Interviewer: The target is a MobA/VirD2-like nuclease domain-containing protein from Nostoc: MIQCSVKDENITQTKIIKLINNYHQKGQLISSHQVNSKNAHSIISSFEEQFILRPRVKVHGLHRQIVIDKIEIEINAKNYGELIKHHVNLIGFEQQQYVAYLLPSQRVNIHIIFNRATGSQGNLIDISFPQYSMWNSEYKVKLSYEAIINEYYRAEKQQLEYRRDIERKIRRLIEYSEKVTNYDLQLDNAINRINQILRKMA

The starting binder is a nanobody: EVQLVESGGGLVQPGGSLTLSCAASGFTFISYLMAWYRQAPGKKRELVAGIAPNGYTKYMDSVKGRFTISRDNAKNSVYLQMNSLRAEDTAVYYCAAERVIGNRGPYWGQGTLVTVSS

Predicted complex (target, then binder):
């Protein structure tokens, strides 16, 4: 399994806004949920609409950093977006507003900013014991990575099998064409031979 | 209901060994990550070792090579074999269960005391 680490930080509304502005400038948005993702301002506005649902809450966000070491296969930003979506489902946060950024780094450096409040009801994420969940989060990242890698390999295998199937079909068509051509030549030779015989009789 | 019952704690001399056991009930055992945590007086509770249903394990650095975590899915039990015990291993050890899917915090046992002293 890959090596990875997960680090969580509980963050305020002000910190959420600062991190979104910073990461949107320096990195690439790879996954999001329940935000207008046109630009950093529209993302921040989407988060602020949720803050209003819980105006007395001081800690409004969870910042998760995922660092993935040693990658056997190069995965593009789209695939990391799918990894994060899978991960968010595994940790039970599929209903939460979030943005995820891939930052430039020698290692895979992903930052997810969750709004603790979600949707029309403003449900809050429980942040009481994040250190007890840290090793569980690393395991879930590993599971998500394996799921995305298996899908990548399956897609590549299906493409190779499709190409091989097409190549077999083309080869069979060529063989039939050569066979039909040979029969036509044999028929022509036979007709020519018969015509030669008929001319001599004449 | 969910129950985690630890056993095997006690007093042991430095360099000695103990095996901690945790019997679990009230949940589908193979859906849970199992772990041992410990808490010494005046210190934060810390992960000692964890084990996933598929056998993936994690150990804190200070116990690697000395402690071994294992689970028996048929008996709904998790074990911690502790060898080469040191005074700094003295703590209350807690069995914990955390669901693989979701964001719920762990269920805790009541703890078992391990004392390493001359």
């Amino acid at each position: 399994m890959i090596q990875c680490s997960v680090k969580d930080e509980n963050i305020t509304q002000t910190k959420i806004i600062k991190l979104i502005n910073n990461y949107h400038q320096k990195g690439q948005l790879i996954s999001s949920h329940q935000v207008n993702s046109k630009n950093a301002h529209s993302i921040i506005s989407s988060f602020e609409e949720q803050f209003i649902l819980r105006p007395r809450v001081k800690v409004h966000g969870l910042h998760r950093q995922i660092v993935i070491d040693k990658i056997e296969i190069e995965i593009n930003a789209k695939n990391y977006g799918e990894l994060i979506k899978h991960h968010v489902n595994l940790i039970g946060f599929e209903q939460q507003q979030y943005v995820a950024y891939l930052l430039p780094s020698q290692r895979v450096n992903i930052h997810i900013i969750f709004n603790r409040a979600t949707g029309s009801q403003g449900n809050l994420i429980d942040i009481s014991f994040p250190q007890y969940s840290m090793w569980n989060s690393e395991y879930k990242v590993k599971l998500s990575y394996e799921a995305i890698i298996n899908e990548y390999y399956r897609a590549e295998k299906q493409q190779l099998e499709y190409r091989r199937d097409i190549e077999r079909k083309i080869r069979r068509l060529i063989e039939y064409s050569e066979k039909v051509t040979n029969y036509d030549l044999q028929l022509d030779n036979a007709i020519n031979r018969i015509n030669q015989i008929l001319r001599k009789m004449a | 209901e969910v129950q985690l019952v630890e056993s095997g704690g006690g007093l042991v001399q430095p360099g000695g060994s103990l095996t901690l056991s945790c019997a679990a009930s009230g949940f589908t055992f193979i859906s849970y990550l199992m772990a041992w945590y410990r808490q010494a007086p005046g210190k934060k509770r810390e992960l000692v070792a964890g084990i996933a249903p598929n056998g993936y394990t994690k150990y804190m650095d200070s116990v690697k090579g000395r402690f071994t975590i294992s689970r028996d899915n048929a008996k709904n039990s998790v074990y911690l074999q502790m060898n080469s015990l040191r005074a700094e291993d003295t703590a209350v050890y807690y069995c914990a269960a955390e669901r693989v899917i979701g964001n719920r915090g762990p269920y805790w046992g009541q703890g078992t005391l391990v004392t390493v002293s001359s």

Where do they meet?

Designer: The nanobody's CDR loops and framework cover a target helix bearing Trp135, Asn136 and Tyr139, along with nearby Tyr132. CDR3 also reaches target Leu90, Ile91 and Phe93. Numbering is sequential, with no antibody scheme. Every structure and binding effect here is computed rather than measured.

Interviewer: What does N54D, in CDR2, do to affinity?

Designer: It raises predicted affinity. Asn54 hydrogen-bonds to target Tyr139, and Asp54 keeps that bond while also packing against the residue. The closer fit may explain the gain, although binder Glu98 loses contact with target Asn136. This variant becomes the baseline.

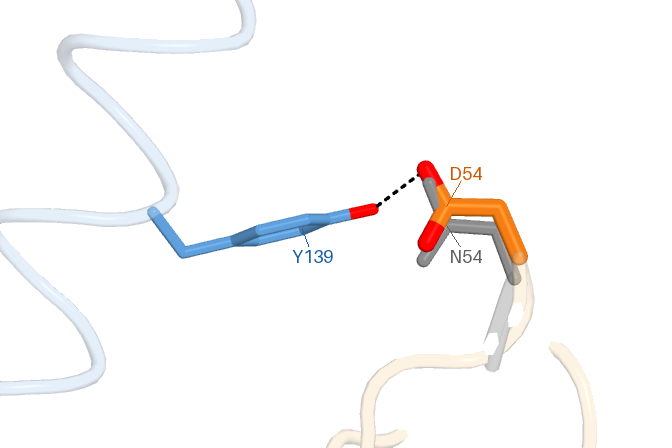
N54D beside target Tyr139, with the old side chain gray, the new one orange and target residues blue. Here and below, any dashes link polar atoms that lie close in one sampled model; only those that persist from model to model count as bonds in the text.

Interviewer: Is the L33V variant, in CDR1, worse at binding than the baseline?

Designer: No, they're predicted to be comparable. Like leucine, the smaller valine lies against target Trp135, Asn136 and Tyr139, so it apparently covers enough of this helix face. The baseline keeps Leu33.

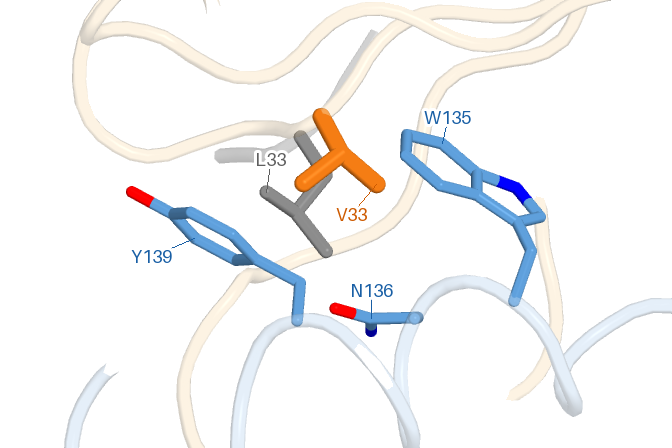
L33V with target Trp135, Asn136 and Tyr139.

Interviewer: Does A52F, in CDR2, tend to improve or spoil binding?

Designer: It's predicted to spoil it badly. Ala52 rests against target Tyr139, whereas phenylalanine leaves the complex without a reliable pose. I suspect there is no room for the ring.

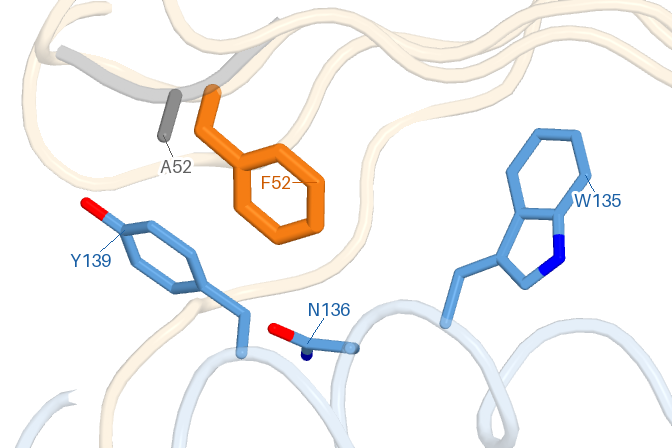
A52F with target Trp135, Asn136 and Tyr139.

Interviewer: Should L33Y be considered a gain-of-binding variant?

Designer: No, it shows a large loss in modelled binding. Tyrosine retains leucine's contacts with target Trp135 and Asn136 but gives up Tyr139. A bulky, rigid ring may fit this surface poorly.

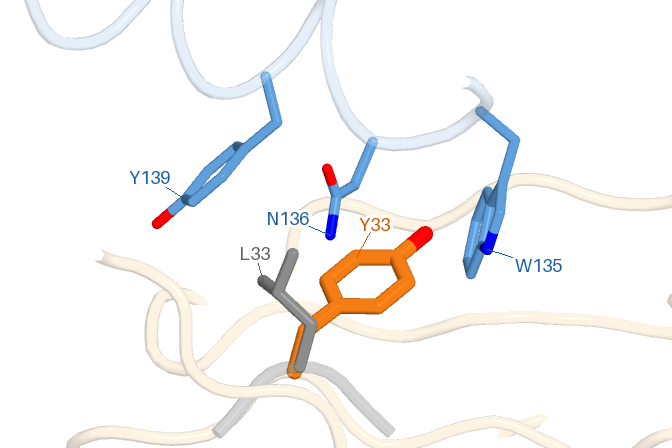
L33Y with target Trp135, Asn136 and Tyr139.

Interviewer: How does Y56D, in CDR2, affect affinity?

Designer: It lowers computed affinity. Tyr56 packs against target Tyr139 and Lys142. Aspartate forms a salt bridge with that lysine but loses the packing, which suggests that a charge pair cannot replace the aromatic surface here.

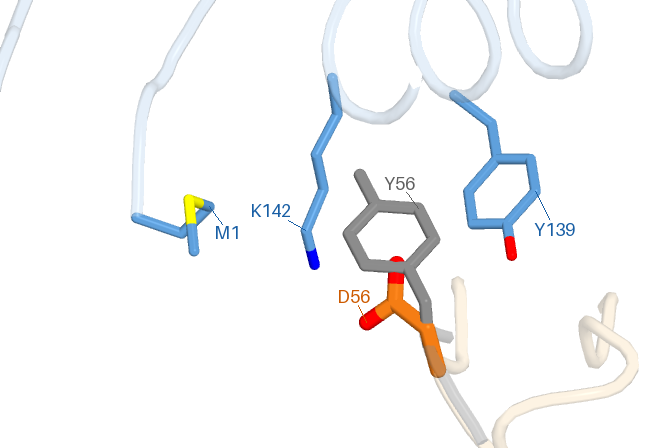
Y56D with target Met1, Tyr139 and Lys142.

Interviewer: Does G50D, also in CDR2, bind worse than the baseline?

Designer: Yes, far worse in the prediction. Gly50 only grazes target Trp135, and with aspartate the binder cannot be placed with confidence. Burying a charge beside the tryptophan could be costly, as could the added bulk.

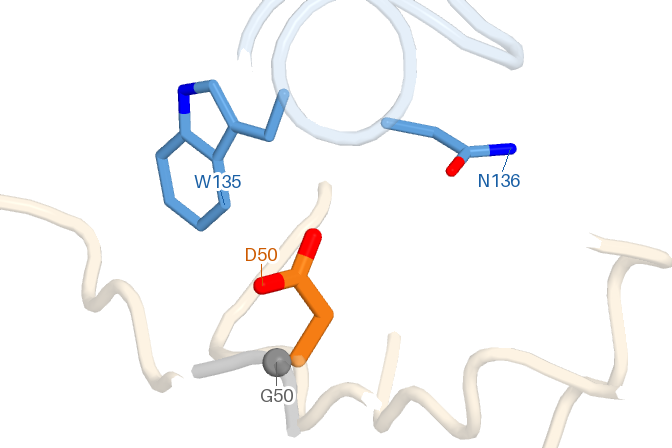
G50D with target Trp135 and Asn136.

Interviewer: Does G105N, in CDR3, help or harm binding?

Designer: Neither, according to the prediction. Gly105 just brushes target Phe129, and asparagine finds no lasting partner on the target, so its amide seems to add nothing. The mutation isn't kept.

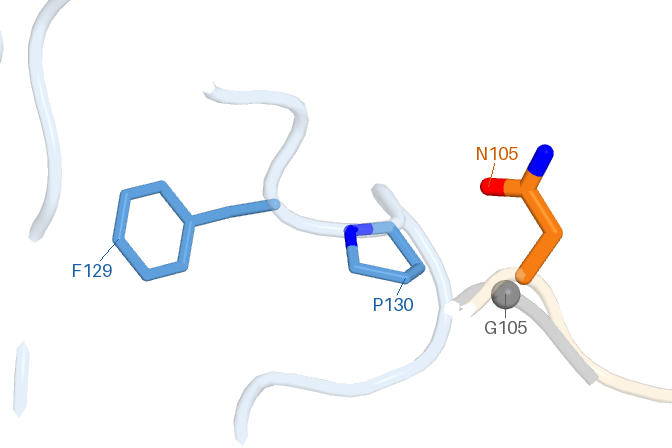
G105N with target Phe129 and Pro130.

Interviewer: Back in CDR2, does D54Y count as a gain in binding?

Designer: No, it's predicted to lose binding. Aspartate's hydrogen bond and packing with target Tyr139 disappear, and tyrosine makes no consistent contact. Binder Glu98 and the Arg99 backbone pick up target Asn136, apparently without making up the difference.

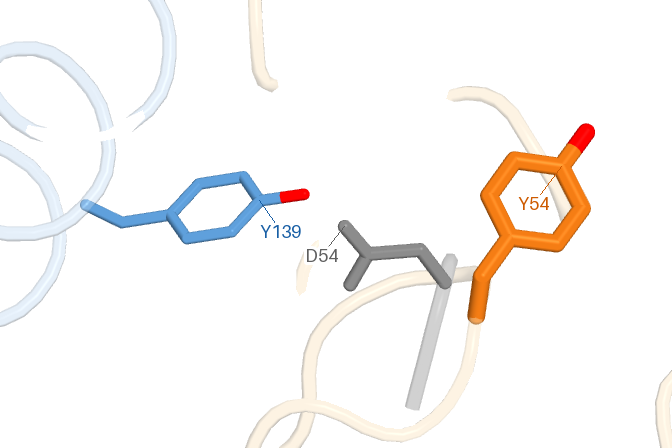
D54Y with target Tyr139.

Interviewer: What does A52M do to affinity?

Designer: It sharply lowers expected affinity. Where alanine fits against target Tyr139, methionine yields no trustworthy arrangement of the complex. A flexible chain fails as phenylalanine does, so size is the likely problem.

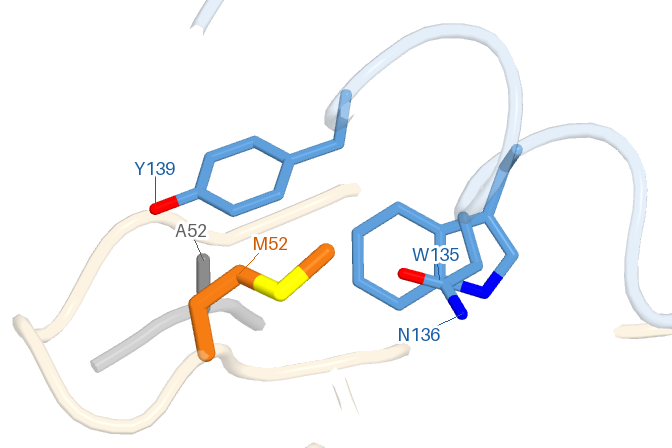
A52M with target Trp135, Asn136 and Tyr139.

Interviewer: Is D54V a weaker binder than the baseline?

Designer: Yes, it's modelled as weaker. Valine hardly reaches target Tyr139, and its side chain cannot make aspartate's hydrogen bond. Together with the tyrosine variant, that suggests the bond matters. Asp54 stays.

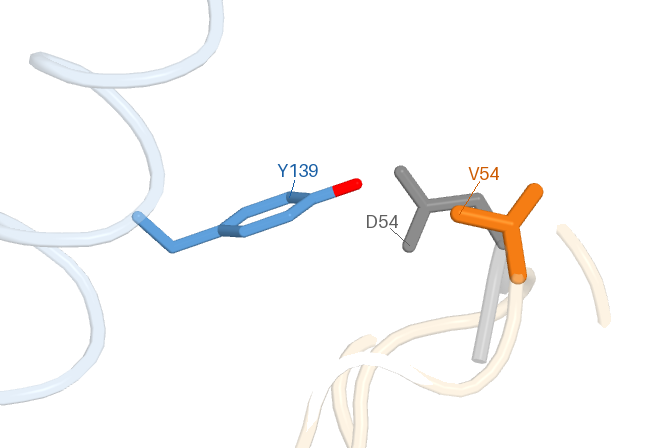
D54V with target Tyr139.

Interviewer: Does L33Q tend to improve binding or spoil it?

Designer: It tends to spoil predicted binding. Glutamine keeps leucine's packing against target Trp135 and Asn136 and adds a hydrogen bond to the latter. Like tyrosine, though, it loses target Tyr139, which may matter more than the new bond.

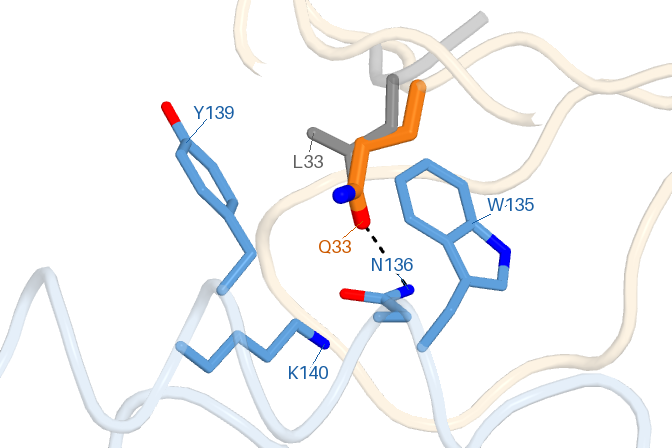
L33Q with target Trp135, Asn136, Tyr139 and Lys140.

Interviewer: Is G102W, in CDR3, a gain-of-binding variant?

Designer: No, computed binding falls. The Gly102 backbone hydrogen-bonds to target Lys140 and to the backbone of target Leu90. Tryptophan loses those bonds and merely skims target Asn89 through Gly92. Neighbouring binder Asn103 also lets go of target Ile91 and Phe93. Glycine probably lets the loop approach closely enough for the backbones to pair.

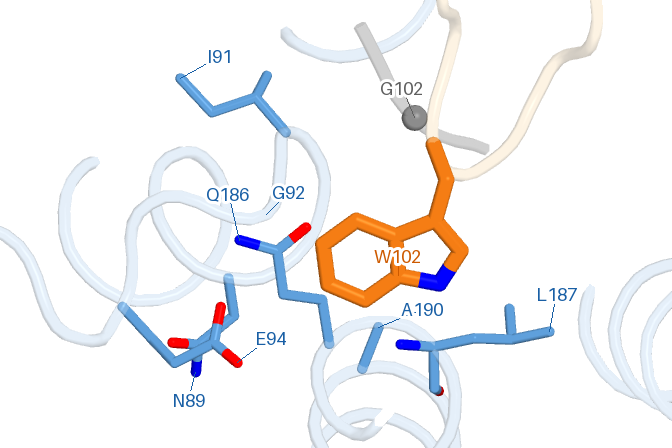
G102W, with the old binder overlaid on the new pose, near target residues including Asn89, Ile91 and Gly92.

Interviewer: What happens to affinity with G105P?

Designer: It rises in the prediction. Glycine's glancing touch on target Phe129 goes, and proline has no stable target contact in this variant. Elsewhere, binder Tyr37 gains a hydrogen bond to target Trp135, and binder Asn103 settles against target Phe129. Proline restricts the backbone, so it may help by shaping CDR3. The baseline now carries N54D and G105P.

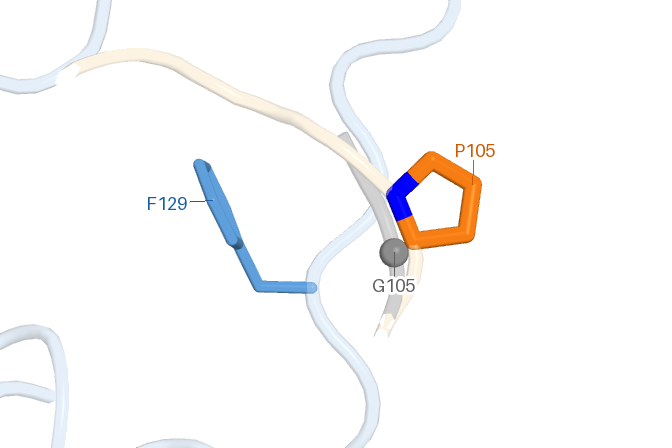
G105P with target Phe129.

Interviewer: Is G50A worse at binding than that baseline?

Designer: Yes, it's predicted to be worse. Alanine packs against target Trp135, which glycine scarcely meets, and binder Glu98 gains a hydrogen bond to target Ser133. But binder Ala35 loses its contact with Trp135, while binder Tyr37 loses both its bond to that tryptophan and its packing against target Tyr132. Even a methyl group seems to disturb the surrounding fit.

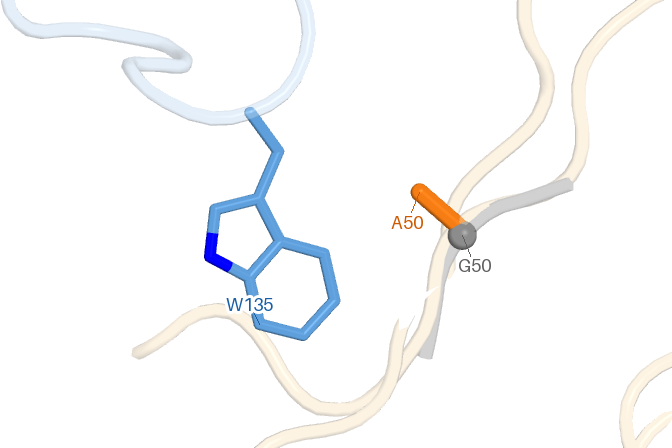
G50A with target Trp135.

Interviewer: Does N103Y, in CDR3, improve or spoil binding?

Designer: It greatly improves predicted binding. Asn103 contacts target Phe93 and Phe129 and hydrogen-bonds to the target backbone at Ile91 and Asp126. Tyrosine drops the Asp126 bond but keeps the rest, adding packing against target Leu62, Ile127 and Gln131 and hydrogen bonds to target Asp8 and Gln131. Its ring appears to fill a hydrophobic pocket while its hydroxyl reaches polar partners.

The framework contacts shift too. Binder Tyr37 and Leu47 meet target Ser133, and binder Arg45 meets target Tyr132, whose backbone loses its bond with Tyr37. The mutation joins the baseline.

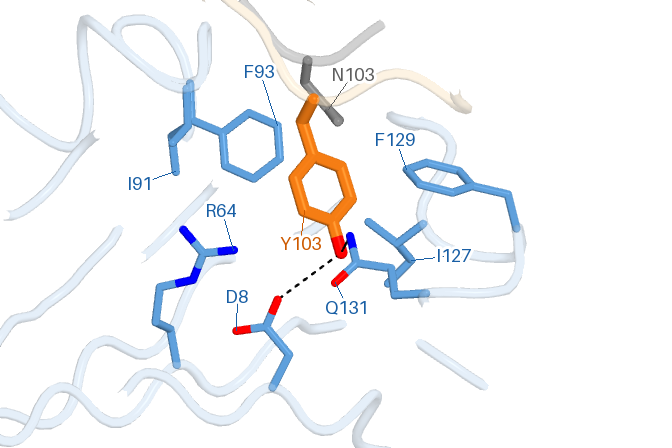
N103Y with target Asp8, Arg64, Ile91, Phe93, Ile127, Phe129 and Gln131.

Interviewer: Should L33N be considered a gain-of-binding variant?

Designer: No, its predicted effect is neutral. Asparagine preserves leucine's packing against target Trp135 and Tyr139 and hydrogen-bonds to target Asn136. Binder Tyr56 gains contact with Trp135 and binder Glu98 with Asn136, while binder Tyr37 loses its bond to Trp135. Polarity seems tolerable here if the Tyr139 contact survives. Leu33 stays.

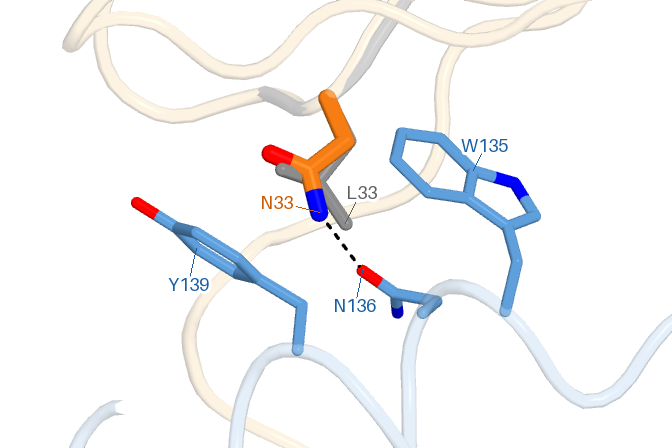
L33N, with the old binder overlaid on the new pose, beside target Trp135, Asn136 and Tyr139.

Interviewer: Which design is best overall?

Designer: The one combining N54D, G105P and N103Y. It is predicted to bind far better than the start, with a confidently modelled interface: EVQLVESGGGLVQPGGSLTLSCAASGFTFISYLMAWYRQAPGKKRELVAGIAPDGYTKYMDSVKGRFTISRDNAKNSVYLQMNSLRAEDTAVYYCAAERVIGYRPPYWGQGTLVTVSS

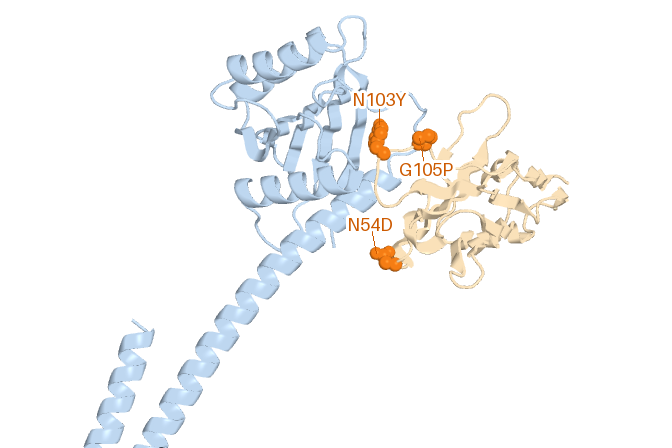
The whole final complex, with the target pale blue, the binder pale orange and the N54D, G105P and N103Y side chains as orange spheres.

Interviewer: So what does this target want from a binder?

Designer: In CDR3, the predictions favor tyrosine at 103, combining aromatic packing around target Phe93 and Phe129 with hydrogen bonds. They also favor glycine at 102 for close backbone pairing and proline at 105, which touches Phe129 in the final design.

Around target Tyr139, they favor a short hydrogen-bonding aspartate at binder position 54, an aromatic ring at 56 and a small alanine at 52. Position 33 accepts leucine, valine or asparagine, which all reach both target Trp135 and Tyr139. The framework covers target Tyr132 and Trp135, and its Lys58 forms a salt bridge with target Glu138, though no variant tests those positions.

The predictions argue against adding a side chain at 50, putting bulk at 52 or 102, or giving up contact with target Tyr139, even for a new hydrogen bond or salt bridge.